The binder covered a surface made mostly of loops, with a stretch of strand, a little helix and a tail rich in tyrosine and aspartate. That surface belonged to a LysM peptidoglycan-binding domain-containing protein from Microbacterium, possibly represented here by a single domain. All structures and effects on binding were computed, and none has been tested by experiment.

Target sequence: MTPRPNGTYIPGGGFGDCAESAYIHMGSQDGQAPTASLSGKLVDTGVREFAAGTPTLTEDGLIATYTVAPGDTPAAIGDRFCIWNGMSLTTLNGIPGSTAIQPGQVLVLDPAAVPGFVFDYPYDD

Starting minibinder, 70 residues: SKEKRFKRFYEDSLYYLEEEDPKAYKKFIKKVKGKDLSYEELLEILLEFAKKNGFFDLADNIKFFLKVNN

Backbone model:
Amino acid sequence: MTPRPNGTYIPGGGFGDCAESAYIHMGSQDGQAPTASLSGKLVDTGVREFAAGTPTLTEDGLIATYTVAPGDTPAAIGDRFCIWNGMSLTTLNGIPGSTAIQPGQVLVLDPAAVPGFVFDYPYDD
Amino acid sequence: SKEKRFKRFYEDSLYYLEEEDPKAYKKFIKKVKGKDLSYEELLEILLEFAKKNGFFDLADNIKFFLKVNN
């Protein structure tokens, strides 16, 4: 992994079953609400233990959201969809990091693919 | 309150570290044990620990939290 000049760390290449990596980015500019985005492309590498839920695609076939199945974890969901920092899926979705995701919960995987997405950062006022 | 927000984020960050690498978690706890440190000071130490030990998304999350809250 190679640090970027602005202090952002993005892994090179792929990992696990993934040929390439997507990454959840969070940003803030003074006087503006926090933002979040996804770099890279989501690829569904298949159902697996702890990532057995169902993705929802846009009309154009882009992976947008994911419905949590019993036993799912953010890290395993990340591994399935090639998100390097899958544990940050909680923060992306307004959930504090130690809070368990629940079956039936709908998680945004790609903010750009969800019209009207609002990043509700869970650690501010 | 600011203190409650920093405490919560610090505890969630430790949860992240322990899930990723229990041995690194224990090493970090030993590093800070017995010190009279604020949660902000603990986060600064954890940020440097994460960078040195290759926990780069944890480091990014701490940097972002500190930027939003300072």
């Amino acid at each position: 992994m190679t640090p970027r000049p602005n202090g952002t760390y993005i892994p090179g290449g792929g990992f696990g079953d993934c040929a390439e990596s997507a990454y959840i980015h969070m940003g803030s500019q003074d006087g503006q609400a926090p933002t979040a985005s996804l770099s890279g492309k989501l690829v569904d590498t298949g159902v697996r233990e702890f990532a057995a839920g169902t993705p929802t695609l846009t009309e154009d076939g882009l992976i947008a959201t994911y419905t949590v199945a019993p036993g799912d974890t953010p890290a395993a969901i990340g591994d399935r969809f090639c998100i390097w920092n899958g544990m940050s899926l909680t923060t992306l979705n307004g959930i504090p990091g130690s809070t368990a995701i629940q079956p039936g919960q709908v998680l945004v995987l790609d903010p750009a693919a969800v019209p009207g997405f609002v990043f509700d950062y869970p650690y501010d006022d | 309150s600011k203190e409650k927000r920093f405490k919560r984020f610090y505890e969630d960050s430790l949860y992240y570290l322990e899930e990723e690498d229990p041995k690194a978690y224990k090493k970090f706890i030993k590093k800070v044990k017995g010190k009279d440190l604020s949660y902000e000071e603990l986060l600064e130490i954890l940020l440097e620990f994460a960078k040195k030990n290759g926990f780069f998304d944890l480091a990014d999350n701490i940097k972002f939290f500190l930027k939003v809250n300072n």

The binder met the target with two helices. On helix 1, Arg5, Arg8, Phe9 and Asp12 gathered around the target's Tyr123, while helix 4 laid Phe64 across the target's Met26, Gly27, Ser28, Pro34, Phe119 and Tyr121. A script chose each swap and applied it to the running best.

Trial 1 swapped Lys26 to Glu on the binder's helix 2, and the variant was expected to bind about as well as the start. Neither side chain kept a steady hold on the target, which probably explains why reversing the charge mattered so little.

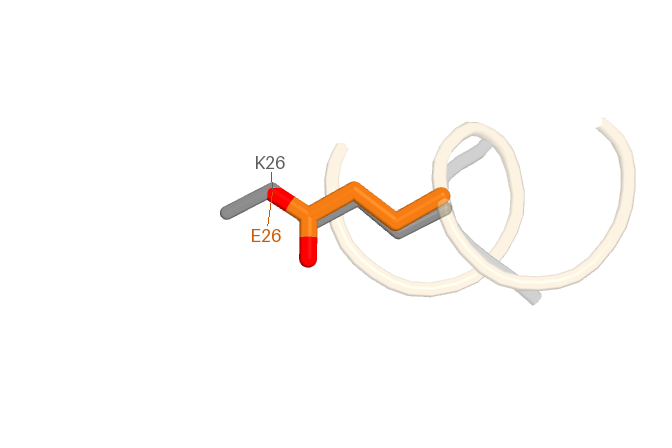
Lys26 to Glu, with the old side chain gray and the new one orange; target residues, blue in the close-ups, are too distant to appear here. Throughout, dashed lines are the polar contacts of just the one model drawn; a bond that most other predictions lack is treated as absent in the text.

Tyr16 to Ile, on helix 1, left predicted binding about the same in trial 2. The tyrosine had rested against the target's Met87, which isoleucine only grazed, so that packing seemed dispensable.

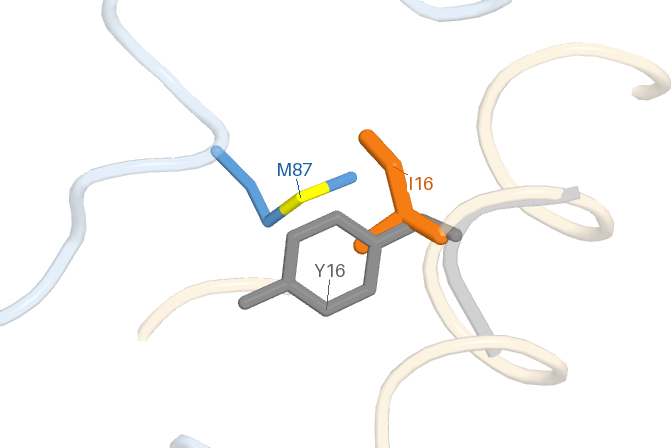
Tyr16 to Ile beside the target's Met87.

Trial 3 took Asp60 to Val on helix 4, giving a binder expected to be neither stronger nor weaker. Valine gave up the aspartate's hydrogen bond to the target's Tyr23 and just brushed its Thr8. Such a bond can be worth little when water can stand in for the missing partner.

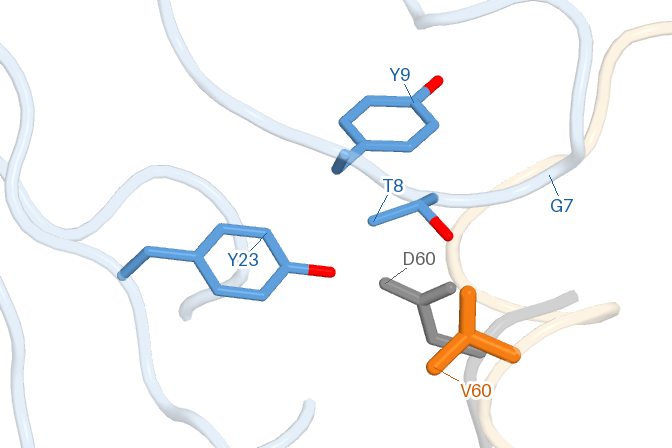
Asp60 to Val with the target's Gly7, Thr8, Tyr9 and Tyr23.

No real change in binding was expected from Asn61 to His in trial 4. Histidine preserved the hydrogen bond to the target's Ser88 and settled its ring against that residue and Met26. Nearby, the binder's Asp57 took over the bond to the target's Tyr23 from Asp60 and added one to Asn85, with no evident net benefit.

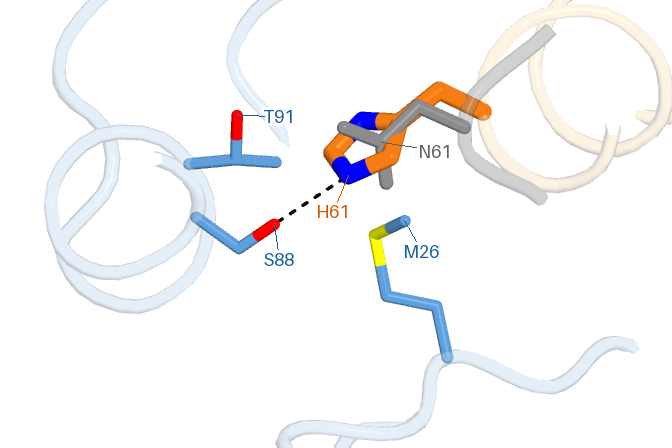
Asn61 to His near the target's Met26, Ser88 and Thr91.

In trial 5, Phe56 to Tyr on helix 4 was likewise expected to give a comparable binder. Tyrosine lay against the target's Thr8 and Tyr9, where phenylalanine had made no lasting contact, and the binder's Arg8 gained a hydrogen bond to the target's Thr99. The added contacts apparently contributed little, and the starting design remained the running best.

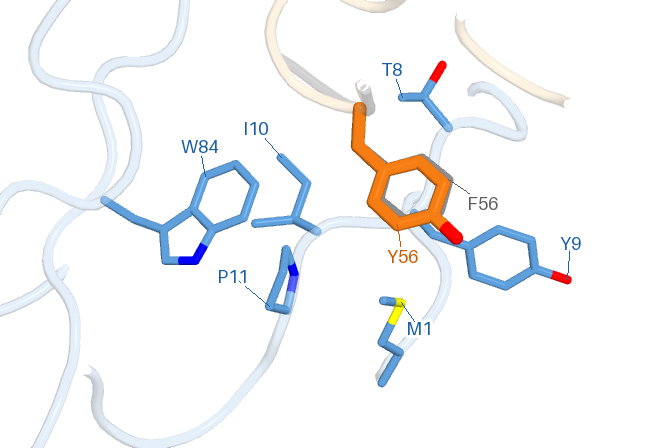
Phe56 to Tyr among target residues including Thr8, Tyr9 and Trp84.

Trial 6 swapped Asp60 to Glu, and this design was expected to be a stronger binder, becoming the running best. The longer acid left the target's Tyr23 to lean on its Thr8. The binder's Asp57 formed hydrogen bonds to the target's Tyr23 and Asn85, while Asn61 lost its bond to Ser88. Those Asp57 bonds had appeared without benefit in trial 4, and removing the aspartate had not helped in trial 3. Glutamate's extra reach may have mattered, but the contacts did not settle the cause.

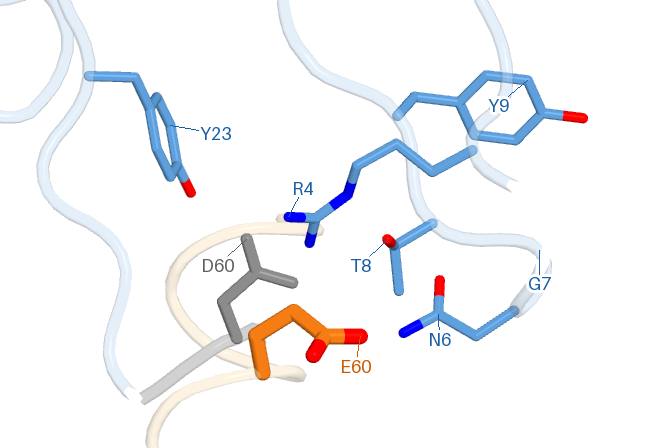
Asp60 to Glu with target residues including Gly7, Thr8 and Tyr23.

With Glu60 in place, trial 7 tried Phe56 to Pro, and predicted binding held level. The phenylalanine, by now resting on the target's Tyr9, gave way to a proline that skimmed Tyr9, Ile10 and Trp84. The binder's Asp57 traded its hydrogen bonds for contact with the target's Trp84, and Glu60 came away from Thr8. This end of helix 4 seemed able to rearrange cheaply, and Phe56 stayed.

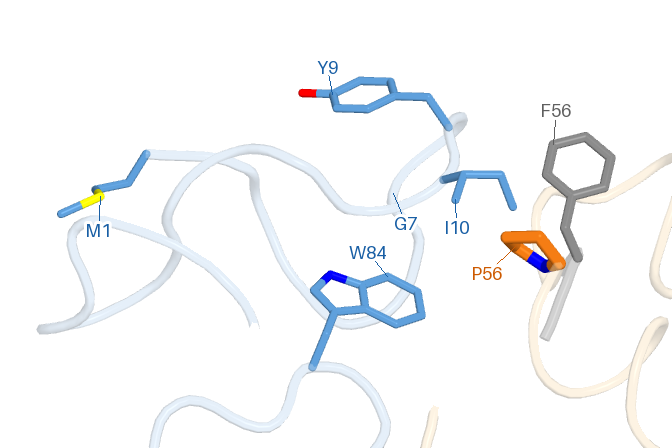
Phe56 to Pro near target residues including Tyr9, Ile10 and Trp84.

Lys63 to Tyr, on helix 4 in trial 8, was expected to make a weaker binder and was dropped. Lysine had no steady partner on the target, whereas tyrosine reached its Asn6. The binder's Asp57 again exchanged its hydrogen bonds for contact with Trp84, while Glu60 and Asn61 bonded to the target's Tyr23 and Ser88, respectively. The bulky ring may have disturbed the local fit, though no single contact accounted for the loss.

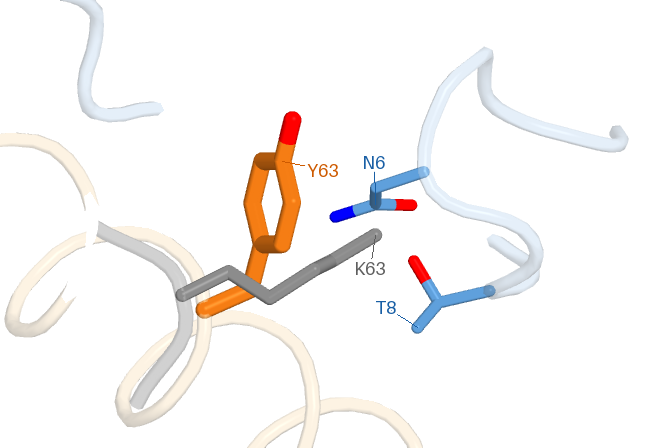
Lys63 to Tyr beside the target's Asn6 and Thr8.

Trial 9 changed Glu19 to His on helix 1, and the result, expected to be a stronger binder, became the running best. Both side chains touched the target's Met87, but a largely neutral ring is plausibly a better neighbor for methionine than a carboxylate is. Other shifts complicated that reading: the binder's Glu20 formed a salt bridge with the target's Arg4, Phe55 met the target's Asn6, and Asp57 let go of Tyr23 and Asn85.

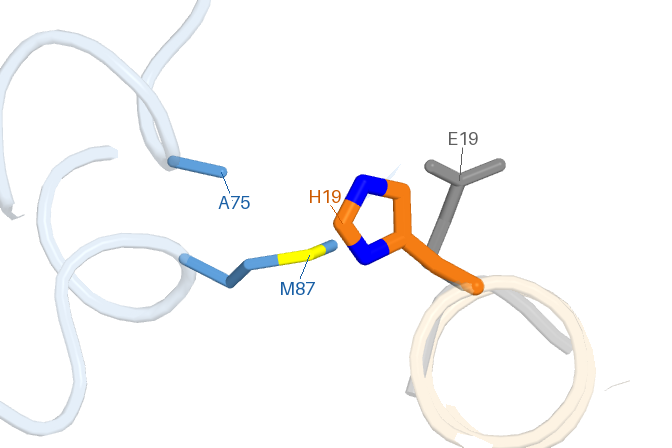
Glu19 to His with the target's Ala75 and Met87.

Tyr15 to Phe, in trial 10, was expected to bind much like the running best and was not kept. This helix 1 ring stayed on the target's Met87 and Ser98 but lost Gly97, and the binder's Arg8 moved from the target's Tyr123 to a hydrogen bond with Thr99. The hydroxyl appeared to add little.

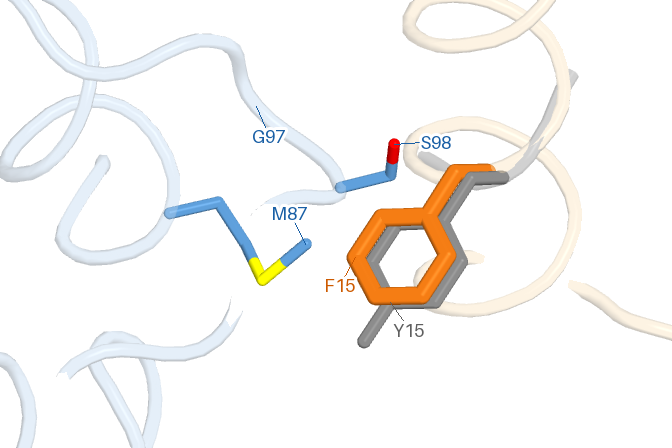
Tyr15 to Phe against the target's Met87, Gly97 and Ser98.

In trial 11, Arg5 to Glu was expected to give a far weaker binder and was discarded. Arginine had lain along the target's Tyr123 and Asp124, and the variant could not be placed reliably on the target at all. There were therefore no new contacts to read, but repulsion between glutamate and the acidic tail was a likely contributor.

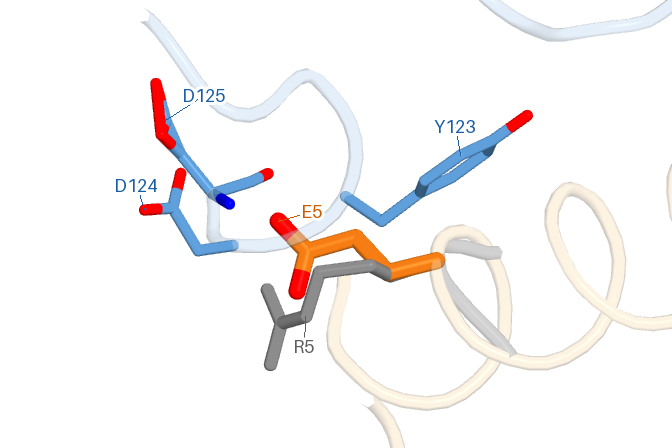
Arg5 to Glu, overlaid on the earlier design's pose, with the target's Tyr123, Asp124 and Asp125.

Trial 12 swapped Arg8 to Ala, one helical turn along, and a weaker binder was expected. The long arginine had reached the target's Pro96 and Tyr123, whereas alanine held on to neither. Lost packing probably explained the cost, perhaps along with the loss of positive charge near the tail, and Arg8 was retained.

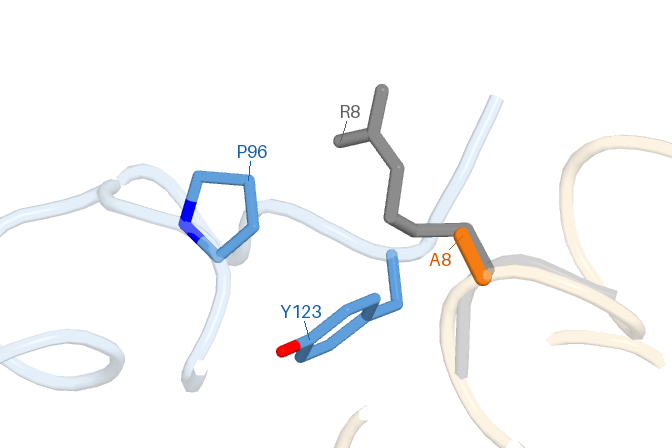
Arg8 to Ala near the target's Pro96 and Tyr123.

Glu20 to Gln, on helix 1 in trial 13, was expected to yield a stronger binder and joined Glu60 and His19 in the running best. The contacts did not explain why. The salt bridge to the target's Arg4 vanished, glutamine found no steady replacement, and the binder's Phe55 and Val68 lost touch with the target's Asn6 and Pro34, respectively. Shedding a negative charge at this spot might have suited a target that is acidic overall.

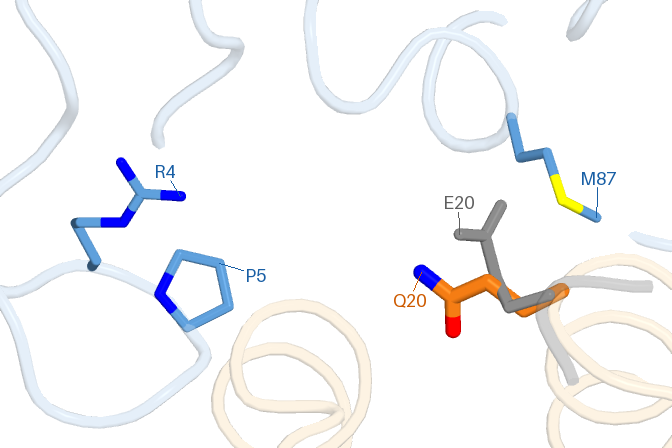
Glu20 to Gln with the target's Arg4, Pro5 and Met87.

Trial 14 returned His19 to Glu, and the variant was expected to be a weaker binder, so histidine stayed. Contact with the target's Met87 persisted. The binder's Asp12 lost its hydrogen bond to the backbone of the target's Ser98, while Asp57 and Val68 picked up Trp84 and Pro34. Histidine had now been favored with either Glu20 or Gln20 beside it, suggesting that its advantage did not depend on the salt bridge seen in trial 9.

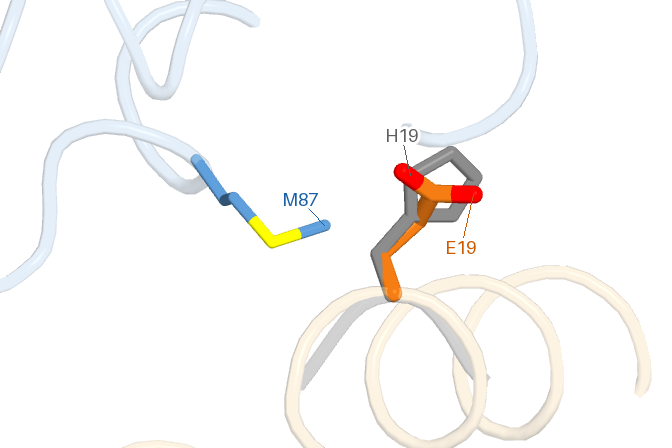
His19 to Glu beside the target's Met87.

From Phe65 to Pro in trial 15, a much weaker binder was expected, and the swap was rejected. Phenylalanine had pressed on the target's Tyr123, and the variant had no trustworthy bound arrangement. Proline removes the aromatic ring and also lacks the backbone NH that a helix needs, so it may have both opened a gap and distorted helix 4.

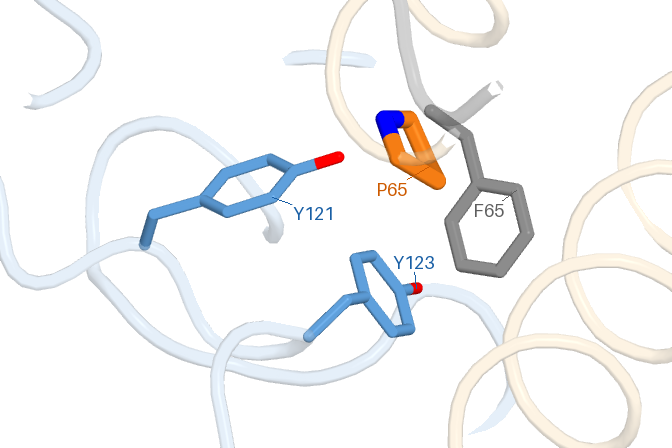
Phe65 to Pro, overlaid on the earlier design's pose, with the target's Tyr121 and Tyr123.

Trial 16 took Arg5 to Leu, which was also expected to make a far weaker binder. Leucine still touched the target's Tyr123 and Asp124 but fell short of Asp125, which arginine reached in the running best. Since a neutral replacement was so costly, repulsion was unlikely to be the whole story in trial 11. Arginine's positive charge, its length or both seemed to matter, and it was kept.

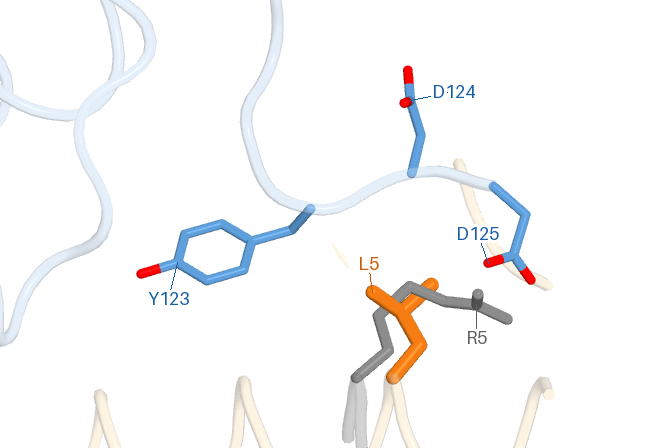
Arg5 to Leu along the target's Tyr123, Asp124 and Asp125.

Lys63 to Glu left expected binding essentially unchanged in trial 17 and was not carried forward. Neither residue engaged the target steadily, although the binder's Glu60 bonded to the target's Tyr23 and Val68 regained Pro34. This suggested that the setback in trial 8 came from adding tyrosine rather than losing lysine, and that negative charge was not unwelcome everywhere.

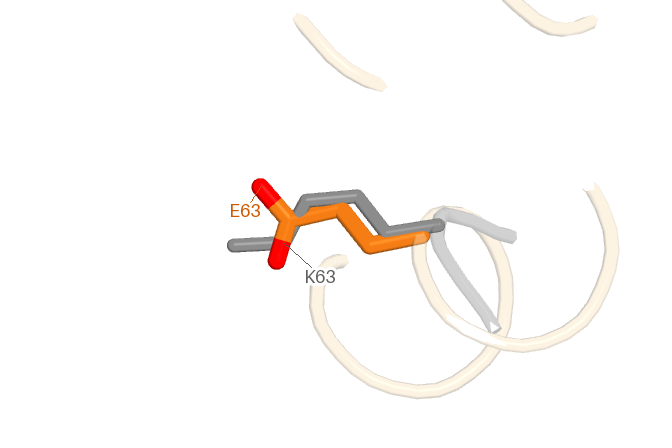
Lys63 to Glu, with no target residue near enough to be drawn.

In trial 18, Asn69 to His at the end of helix 4 was expected to produce a weaker binder and was set aside. Both residues hydrogen-bonded to the backbone of the target's Tyr123, so the local contact offered no explanation. Farther away, the binder's Phe55 regained the target's Asn6, and Asp12 lost its bond to the Ser98 backbone, as in trial 14. The larger side chain may have shifted how the binder sat.

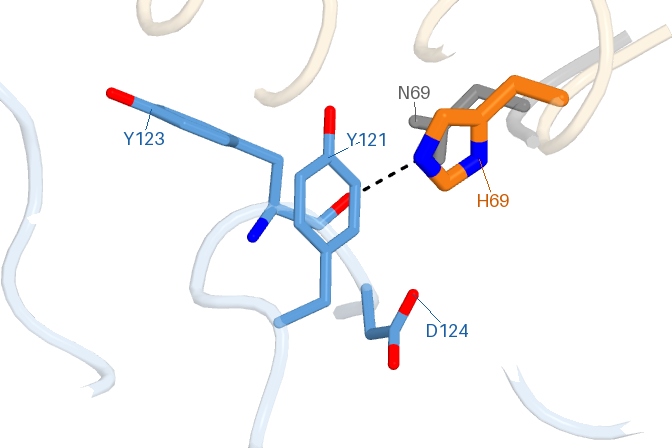
Asn69 to His near the target's Tyr121, Tyr123 and Asp124.

Trial 19 repeated Tyr15 to Phe, now with Gln20 present, and again an equivalent binder was expected. This time phenylalanine kept the contacts with the target's Met87, Gly97 and Ser98, supporting the idea that the ring could do without its hydroxyl. The running best retained tyrosine.

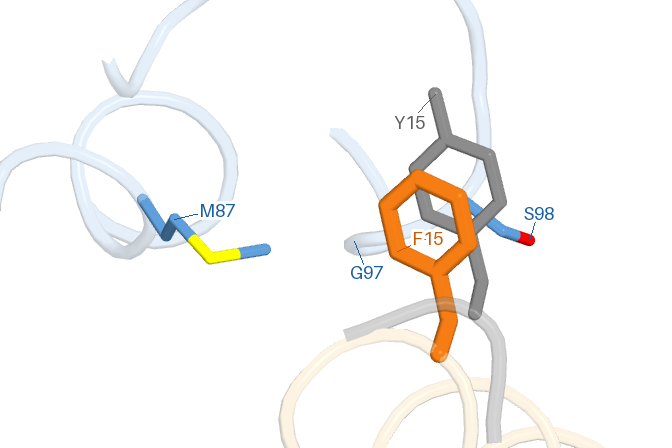
Tyr15 to Phe with the target's Met87, Gly97 and Ser98.

The overall best was the design from trial 13, carrying Asp60 to Glu, Glu19 to His and Glu20 to Gln. It was expected to be a far stronger binder than the start, and its interface was modeled with confidence.

Final sequence: SKEKRFKRFYEDSLYYLEHQDPKAYKKFIKKVKGKDLSYEELLEILLEFAKKNGFFDLAENIKFFLKVNN

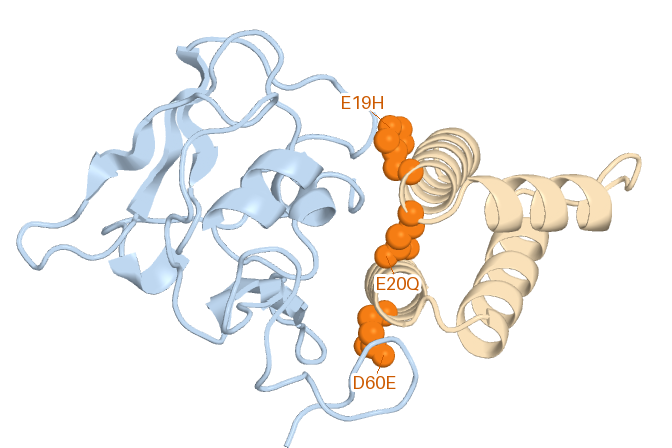
The whole final complex, with the target pale blue, the binder pale orange and the changed side chains His19, Gln20 and Glu60 as orange spheres.

The predictions favored a binder that enclosed the target's Tyr123. That meant long, positive side chains at binder positions 5 and 8, with Arg5 extending along the acidic tail, an aromatic ring at 65, and asparagine rather than histidine bonding to the target backbone from 69. The binder's Phe9 and Asp12 completed the enclosure, with Asp12 also hydrogen-bonding to the target's Gly97 and Ser98. On helix 4, Phe64 covered the target's Met26 to Ser28, Pro34 and Tyr121, Lys67 bonded to the Ser28 backbone, and Val68 rested on Tyr121. Positions 9, 12, 64, 67 and 68 were never varied, so their importance was inferred from the structure alone.

Around the target's Met87, the predictions preferred histidine to glutamate at binder position 19, and accepted tyrosine or phenylalanine at 15 and tyrosine or isoleucine at 16. They also favored neutral glutamine at 20 and the longer acid at 60, although neither held a steady target contact in the final model. They argued most strongly against glutamate or leucine at 5 and proline at 65, and also against alanine at 8 and tyrosine at 63. Extra contacts from positions 56 and 61 brought no predicted gain, whereas every swap among the residues enclosing the target's Tyr123 was expected to weaken binding.